Shaping a minibinder for a Dermacoccus VOC family protein

A site that mixes greasy side chains, charged groups and strand backbone poses a chemical problem: a partner must displace water from the first without leaving the others short of hydrogen bonds. Here the site belongs to a VOC family protein from Dermacoccus, and the partner is a 64-residue minibinder with three helices and a strand. All structures and binding outcomes are computed estimates, unchecked by experiment.

Target sequence: MTSPEYAEFEMPGGGLLGVHAASDEAPVGSCALQVVVADLDAARGALAAVGVGGTMVTEDFGRVLDVHRGPAGPDVAVVEGRVPTGPRRPGALMVTPLSLVGEIDTTVTAFEALGLHPVLRSDAGTFVEMVAAGGGEVLVHEGEGGAALSFQIDALDDLERLCREAGVEVEIVDETYGRTALISAPDGPRVWVNERQRDFYGYERLADAASV

Starting binder: MTDEELVELFKRLRSELESGKITLEEAIEALREAQEETGNIVILIFVVILALVSKDIYALAKKV

The two are predicted to dock like this:
Amino acid sequence: MTSPEYAEFEMPGGGLLGVHAASDEAPVGSCALQVVVADLDAARGALAAVGVGGTMVTEDFGRVLDVHRGPAGPDVAVVEGRVPTGPRRPGALMVTPLSLVGEIDTTVTAFEALGLHPVLRSDAGTFVEMVAAGGGEVLVHEGEGGAALSFQIDALDDLERLCREAGVEVEIVDETYGRTALISAPDGPRVWVNERQRDFYGYERLADAASV
Amino acid sequence: MTDEELVELFKRLRSELESGKITLEEAIEALREAQEETGNIVILIFVVILALVSKDIYALAKKV
């Protein structure tokens, strides 16, 4: 869907990427979290059952449950829509927004009520990777709040080559969990693309995404 | 469309956007058409890059 103020792209590896006009409430470089559920009233009830409330608002495109977490974590918009049974091309590019939270356990519980489930947790207790039924992920990390745009892909090689051929600045860094491409716009923030983690030292695998 | 054609498309769109010859909406629509034709995953990163360099459009959302 594309309009003068909004464009939406389905990630082949899972999740949706929305790009929309800046506003006073969503300035340049901001990132917002949205979760699509099959039944918004059921999601509201599931959140309430774990002590998480929200405000139901009607927008032009339908109802939105605005979940305000305060200091516990960034806001989440929950909308009703079709939830796929999985990604179209597992291992291809997936959007994996990073949720920087003050309270990891309550954030994980809230996302579980929305139908996501944890698949990986750091031994230090500062990071949880959560998978949605439709194939997208949310990365929950201890931090000072906010959301950041992040992606995952099985292998960075083609992405790195094409970015460099296009004259896009790319830095490959080795992280404890794998490689990350830092892709820069001139004078802009960087886009993070993580290669799928294959070394789990320092992490506990909780559930296999394929078993869900 | 080949990878080389995609790279050249992106370079052209970036140049035209930076010079004001096209809008971000026009650039994004061209990339959307290329994505529908090819399914190339790099197009989505190019969309993000173009959005970030544009002073008019930049809020990003994830949906699952």

Each step makes one or more swaps in the binder and is compared with the current lead, the best design so far.

Problem 1. Val7, in the binder's first helix, rests against target Glu165 and Ala166. What does Val7→Asn do?

Solution. The variant comes out behind in the prediction and is dropped. The model cannot place it reliably, so contacts offer no explanation.

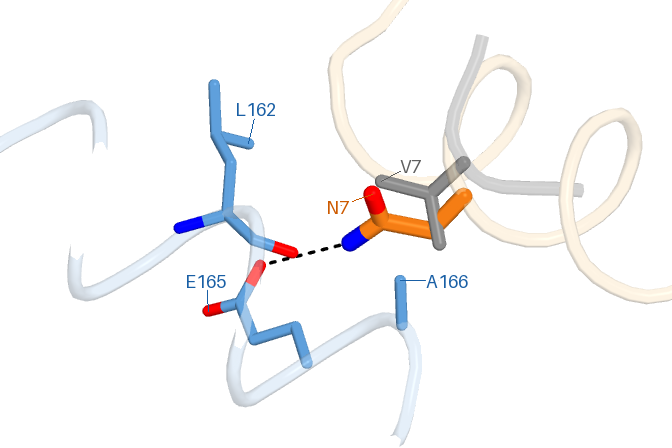
Val7→Asn, with the old side chain gray, the new one orange and target Leu162, Glu165 and Ala166 blue. Throughout, dashed lines are the polar contacts of just the one model drawn; the text follows the consensus of the predictions, so the two can differ.

Problem 2. Lys63, on the binder's strand, touches target Leu16 and Val36 and hydrogen-bonds to Gln34. How does Lys63→Val fare?

Solution. Predicted affinity increases, and this becomes the current lead. Val63 forms backbone hydrogen bonds with target Gln34 and Val36 and touches Pro97, Gly136 and Glu137. More backbone bonds appear along the strand, so valine's preference for extended backbone probably helps the pairing.

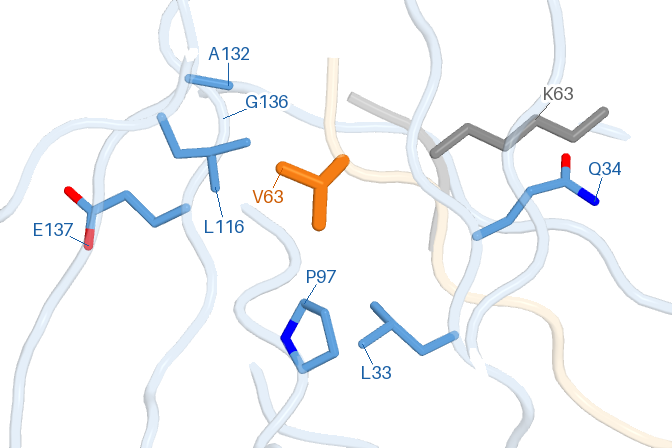
Lys63→Val near target Gln34, Pro97, Gly136 and Glu137.

Problem 3. Leu44, in the binder's third helix, meets target Phe9, Met11 and Leu93. What follows from Leu44→Tyr?

Solution. The modelled interface improves, and the swap is kept. Tyr44 holds those contacts and also reaches target Pro12, suggesting that a broad ring covers this nonpolar patch more fully.

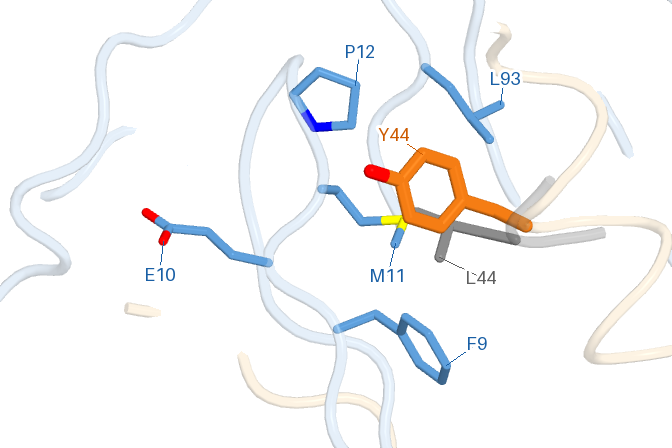
Leu44→Tyr beside target Phe9, Met11, Pro12 and Leu93.

Problem 4. Lys55, in a binder loop, only grazes target Val28 and Asp187. Does Lys55→Arg matter?

Solution. Predicted affinity is about the same, and the lead stands. Arginine keeps the charge and remains just as peripheral.

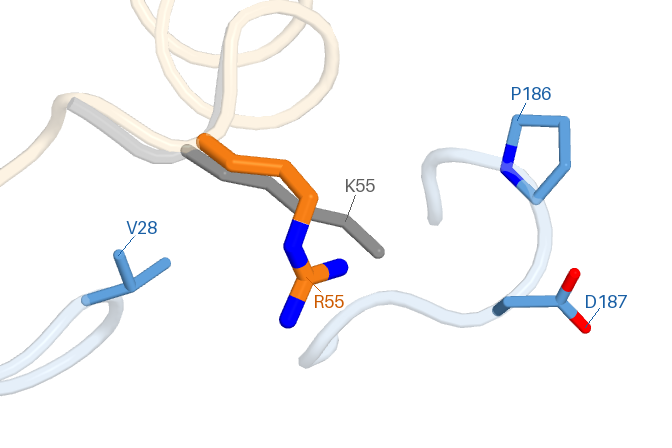
Lys55→Arg near target Val28, Pro186 and Asp187.

Problem 5. Binder Ala61 pairs its strand backbone with target Ala32 and Gln34 and touches Pro97. What comes of Ala61→Lys?

Solution. The prediction is essentially level, so alanine stays. Lysine retains the target Gln34 bond and Pro97 contact but loses the Ala32 bond, and its length finds no new partner.

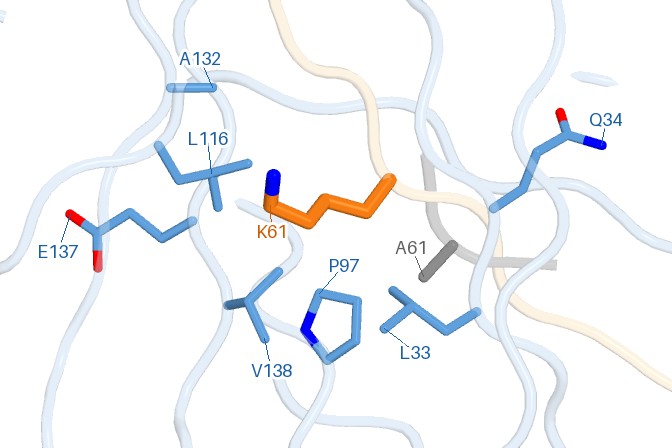
Ala61→Lys near target Gln34 and Pro97, with the old binder laid onto the new pose.

Problem 6. Val53, in the binder's third helix, brushes target Pro186. What is the effect of Val53→Leu?

Solution. Predicted binding hardly moves, and the swap is set aside. Leucine settles against the proline, apparently too small a gain to matter.

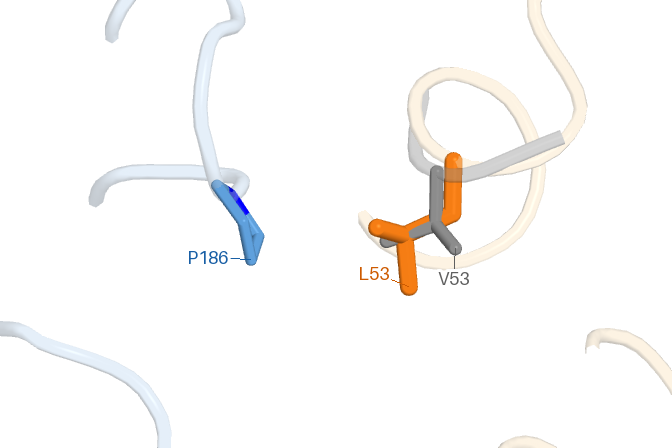
Val53→Leu beside target Pro186.

Problem 7. Arg32, in the binder's second helix, hydrogen-bonds to target Thr2 and the Glu8 backbone while lying against Phe9. How does Arg32→Tyr compare?

Solution. The variant is less likely to bind, by the model, and arginine stays. Tyrosine still meets target Phe9 but makes neither hydrogen bond, which probably accounts for the decline.

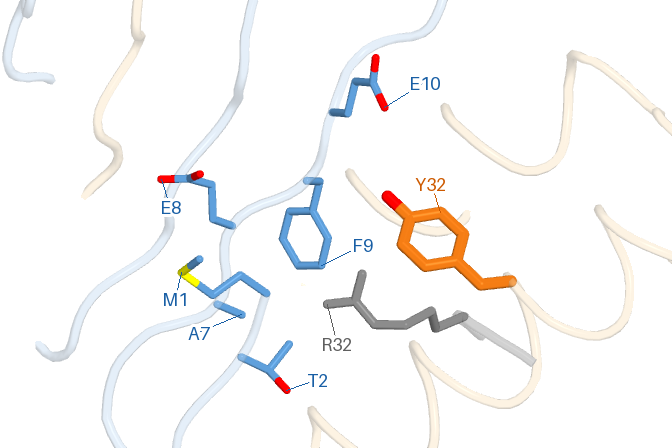
Arg32→Tyr near target Thr2, Glu8 and Phe9.

Problem 8. In the first helix, binder Lys11 bonds to the target's Glu165 backbone and touches Ala166. On the strand, binder Ile57 touches target Val19 and His20 and pairs with Gly29. What do Lys11→Trp and Ile57→Val do together?

Solution. Predicted affinity is lower, and neither is kept. Trp11 preserves the old contacts and adds target Gly167, while the shorter Val57 loses target Val19. Either swap could be responsible.

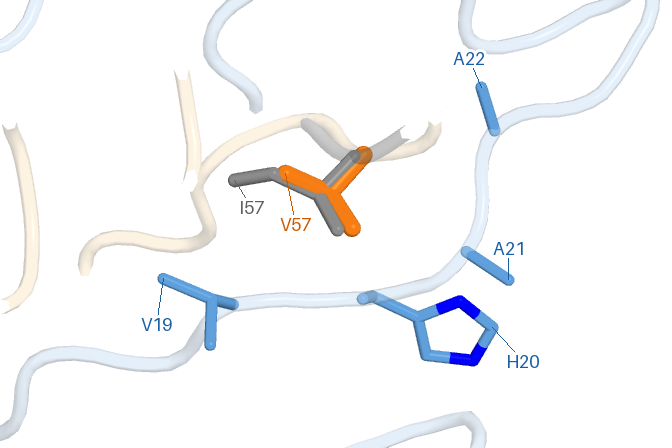
Ile57→Val beside target Val19, His20 and Ala21.

Problem 9. Binder Ile57 therefore still lies against target Val19 and His20. What happens with Ile57→Arg?

Solution. Predicted affinity is far higher, giving a new lead. Arg57 keeps the pairing with target Gly29, touches His20 and Ala21, and hydrogen-bonds to the backbone of Pro4 and Glu5. Its long side chain likely helps by reaching carbonyl oxygens to which isoleucine cannot bond.

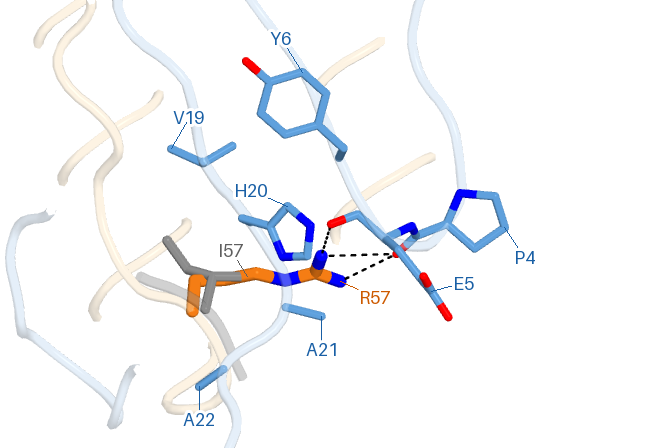
Ile57→Arg near target Pro4, Glu5, His20 and Ala21.

Problem 10. Binder Arg32 bonds to target Thr2 and Glu8, and binder Asp56, in a loop, pairs with the target's Ala22 backbone. How do Arg32→Lys and Asp56→Lys fare together?

Solution. The modelled interface deteriorates, and both are discarded. Lys56 keeps its backbone bond, while Lys32 holds target Thr2 and Phe9 but loses Glu8. That loss may matter, though it cannot be separated from the charge reversal at binder position 56.

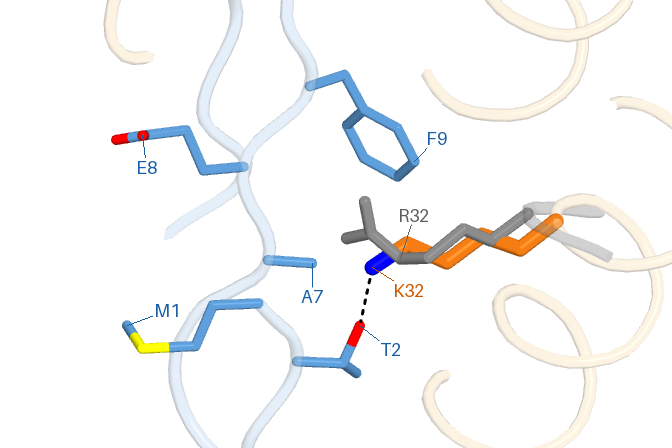
Arg32→Lys near target Thr2, Glu8 and Phe9.

Problem 11. Phe10, in the binder's first helix, covers target Ala166 and Val168. What does Phe10→Leu bring?

Solution. Predicted affinity decreases, so phenylalanine remains. Leucine reaches only target Ala166, suggesting that it is too small for this hydrophobic spot.

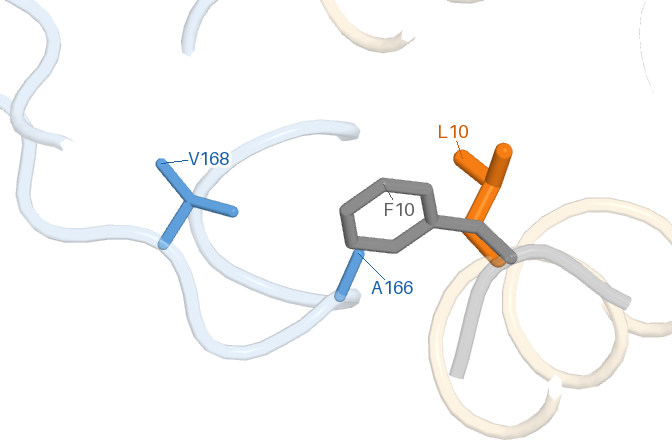
Phe10→Leu beside target Ala166 and Val168.

Problem 12. Asp3, early in the same binder helix, forms a salt bridge with target Arg161 and touches Leu162. Where does Asp3→Tyr land?

Solution. It comes out far behind in the prediction and is rejected. Tyrosine lies against target Arg161, Leu162 and Glu165, but the salt bridge is gone. Added surface contact seems a poor substitute for the charge pair.

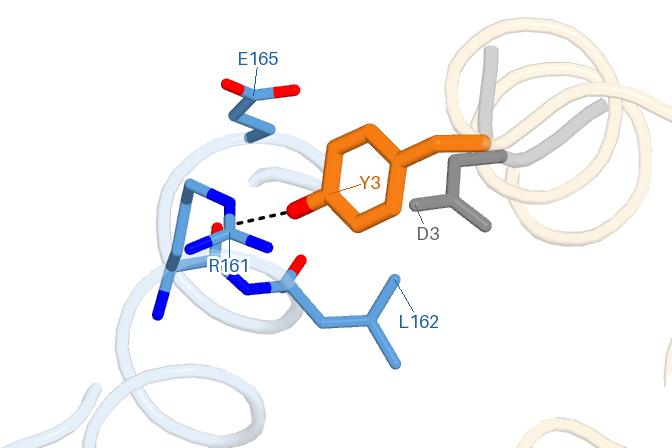
Asp3→Tyr near target Arg161, Leu162 and Glu165.

Problem 13. Ala59, on the binder's strand, pairs with target Ser30 and Ala32 and touches Leu149. What does Ala59→Phe change?

Solution. Predicted affinity stays roughly even, and the lead is unchanged. The ring adds target Leu17, Val19 and Gly29, but binder Val48 and Ala51 lose their hold on the first two. Gains and losses may cancel.

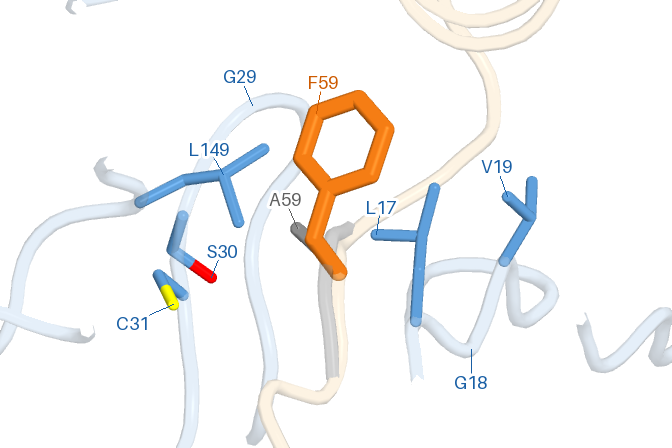
Ala59→Phe among target Leu17, Val19, Gly29 and Leu149.

Problem 14. Ile41, in the binder's third helix, touches target Leu93, Ile153 and Leu159, while binder Ala59 still meets target Leu149. What results from combining Ile41→Asp with Ala59→Phe?

Solution. The variant is more likely to bind, by the model, and both swaps carry forward. Asp41 forms a salt bridge with target Arg89 and bonds to the Leu93 backbone. Phe59 touches target Val19, Gly29 and Leu149. Since Ala59→Phe alone is neutral, the aspartate's polar bonds probably supply the gain, though they may depend on the ring being present.

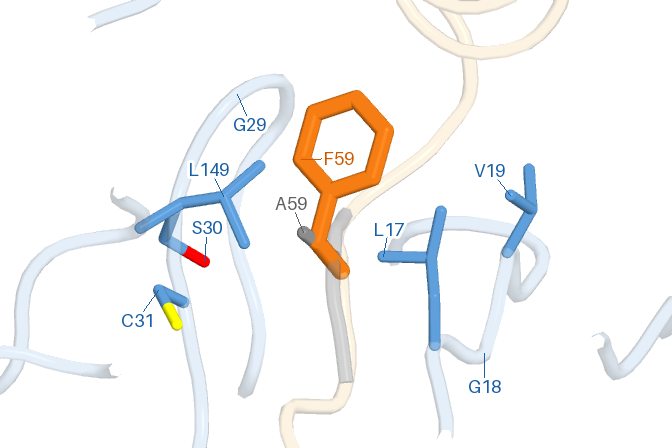
Ala59→Phe in the double swap, near target Val19, Gly29 and Leu149.

Problem 15. In the second helix, binder Ile28 touches target Ala7 and Phe9. On the strand, binder Tyr58 pairs with target His20 and touches Ala21, Ala26 and Ala32. How do Ile28→Tyr and Tyr58→Gln perform together?

Solution. The prediction is about even, and neither is adopted. Tyr28 adds target Val19, and Gln58 gains hydrogen bonds to target His20 and Ser30 but loses Ala21 and Ala32. Binder Arg57 also loses packing, so the changes may offset one another.

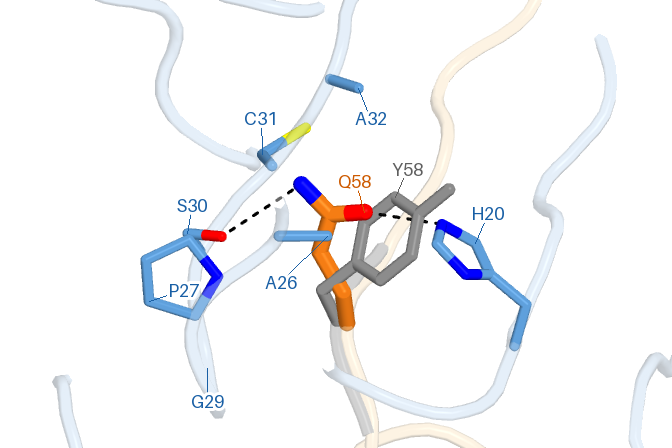
Tyr58→Gln near target His20, Ala26 and Ser30.

Problem 16. Binder Val7 still rests on target Glu165 and Ala166. What does Val7→Asn do in the current lead?

Solution. This time predicted affinity is little changed, and valine stays. Asparagine keeps both contacts. Perhaps the interactions gained since the first step make this position more forgiving.

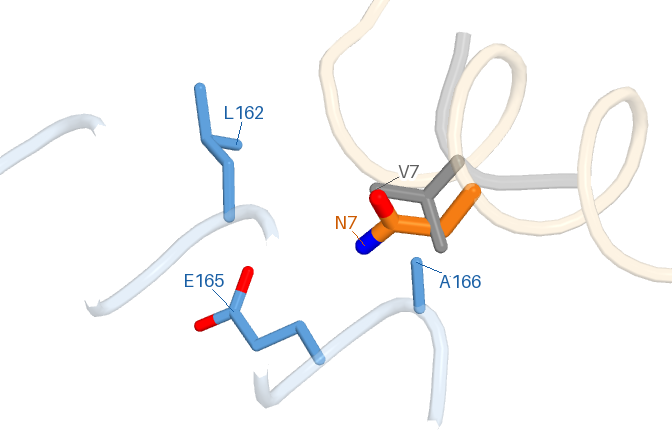
Val7→Asn beside target Leu162, Glu165 and Ala166.

Problem 17. Binder Ala61 still pairs with target Ala32 and Gln34 and touches Pro97. How does Ala61→Val compare?

Solution. The two are nearly tied in the prediction, so the lead holds. Valine keeps the pairing and adds target Val95. As with lysine, extra side chain seems to offer little here.

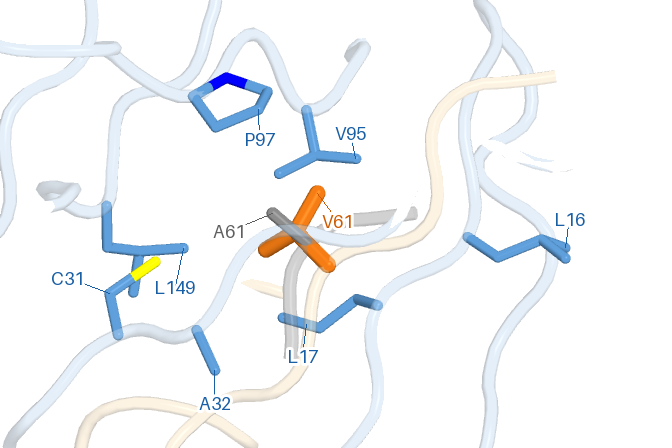
Ala61→Val near target Ala32, Val95 and Pro97.

Problem 18. Glu29, in the binder's second helix, hydrogen-bonds to target Thr2. What follows from Glu29→Lys?

Solution. Predicted binding is much the same, and glutamate is retained. Lysine makes no lasting contact with the target, which suggests that this hydrogen bond is dispensable.

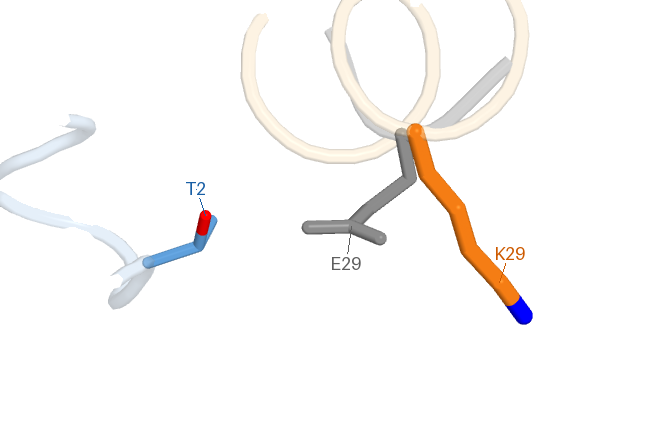
Glu29→Lys beside target Thr2.

The best design is the lead from step 14, carrying Ile41→Asp, Leu44→Tyr, Ile57→Arg, Ala59→Phe and Lys63→Val. Its predicted affinity is far higher than the starting binder's, and its interface is modelled with confidence.

Final binder: MTDEELVELFKRLRSELESGKITLEEAIEALREAQEETGNDVIYIFVVILALVSKDRYFLAKVV

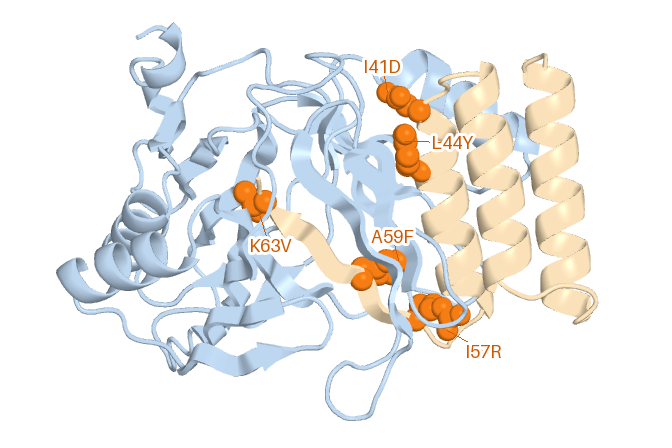
The whole final complex, with the target pale blue, the binder pale orange and side chains that differ from the start as orange spheres.

For this target, the predictions favor a binder strand, around positions 57 to 63, that pairs its backbone with the target's strands. Valine suits position 63 better than lysine, and arginine at 57 ties the strand to backbone near the target's amino terminus. Extra bulk alone at binder position 59 or 61 brings no clear benefit.

On the binder's helices, the predictions favor aspartates at 3 and 41, facing target Arg161 and Arg89, the latter tested only alongside binder Phe59. They also favor arginine at 32, bonding to target Thr2 and the Glu8 backbone, and aromatic rings on nonpolar patches: binder Phe10 on target Ala166 and Val168, and binder Tyr44 on target Phe9, Met11, Pro12 and Leu93. The swaps tried at binder positions 29, 53 and 55 matter little, while the cost of asparagine at 7 depends on the rest of the design. What to avoid, by the model, is shrinking the binder's Phe10 or trading the polar bonds of its Asp3 or Arg32 for ring packing.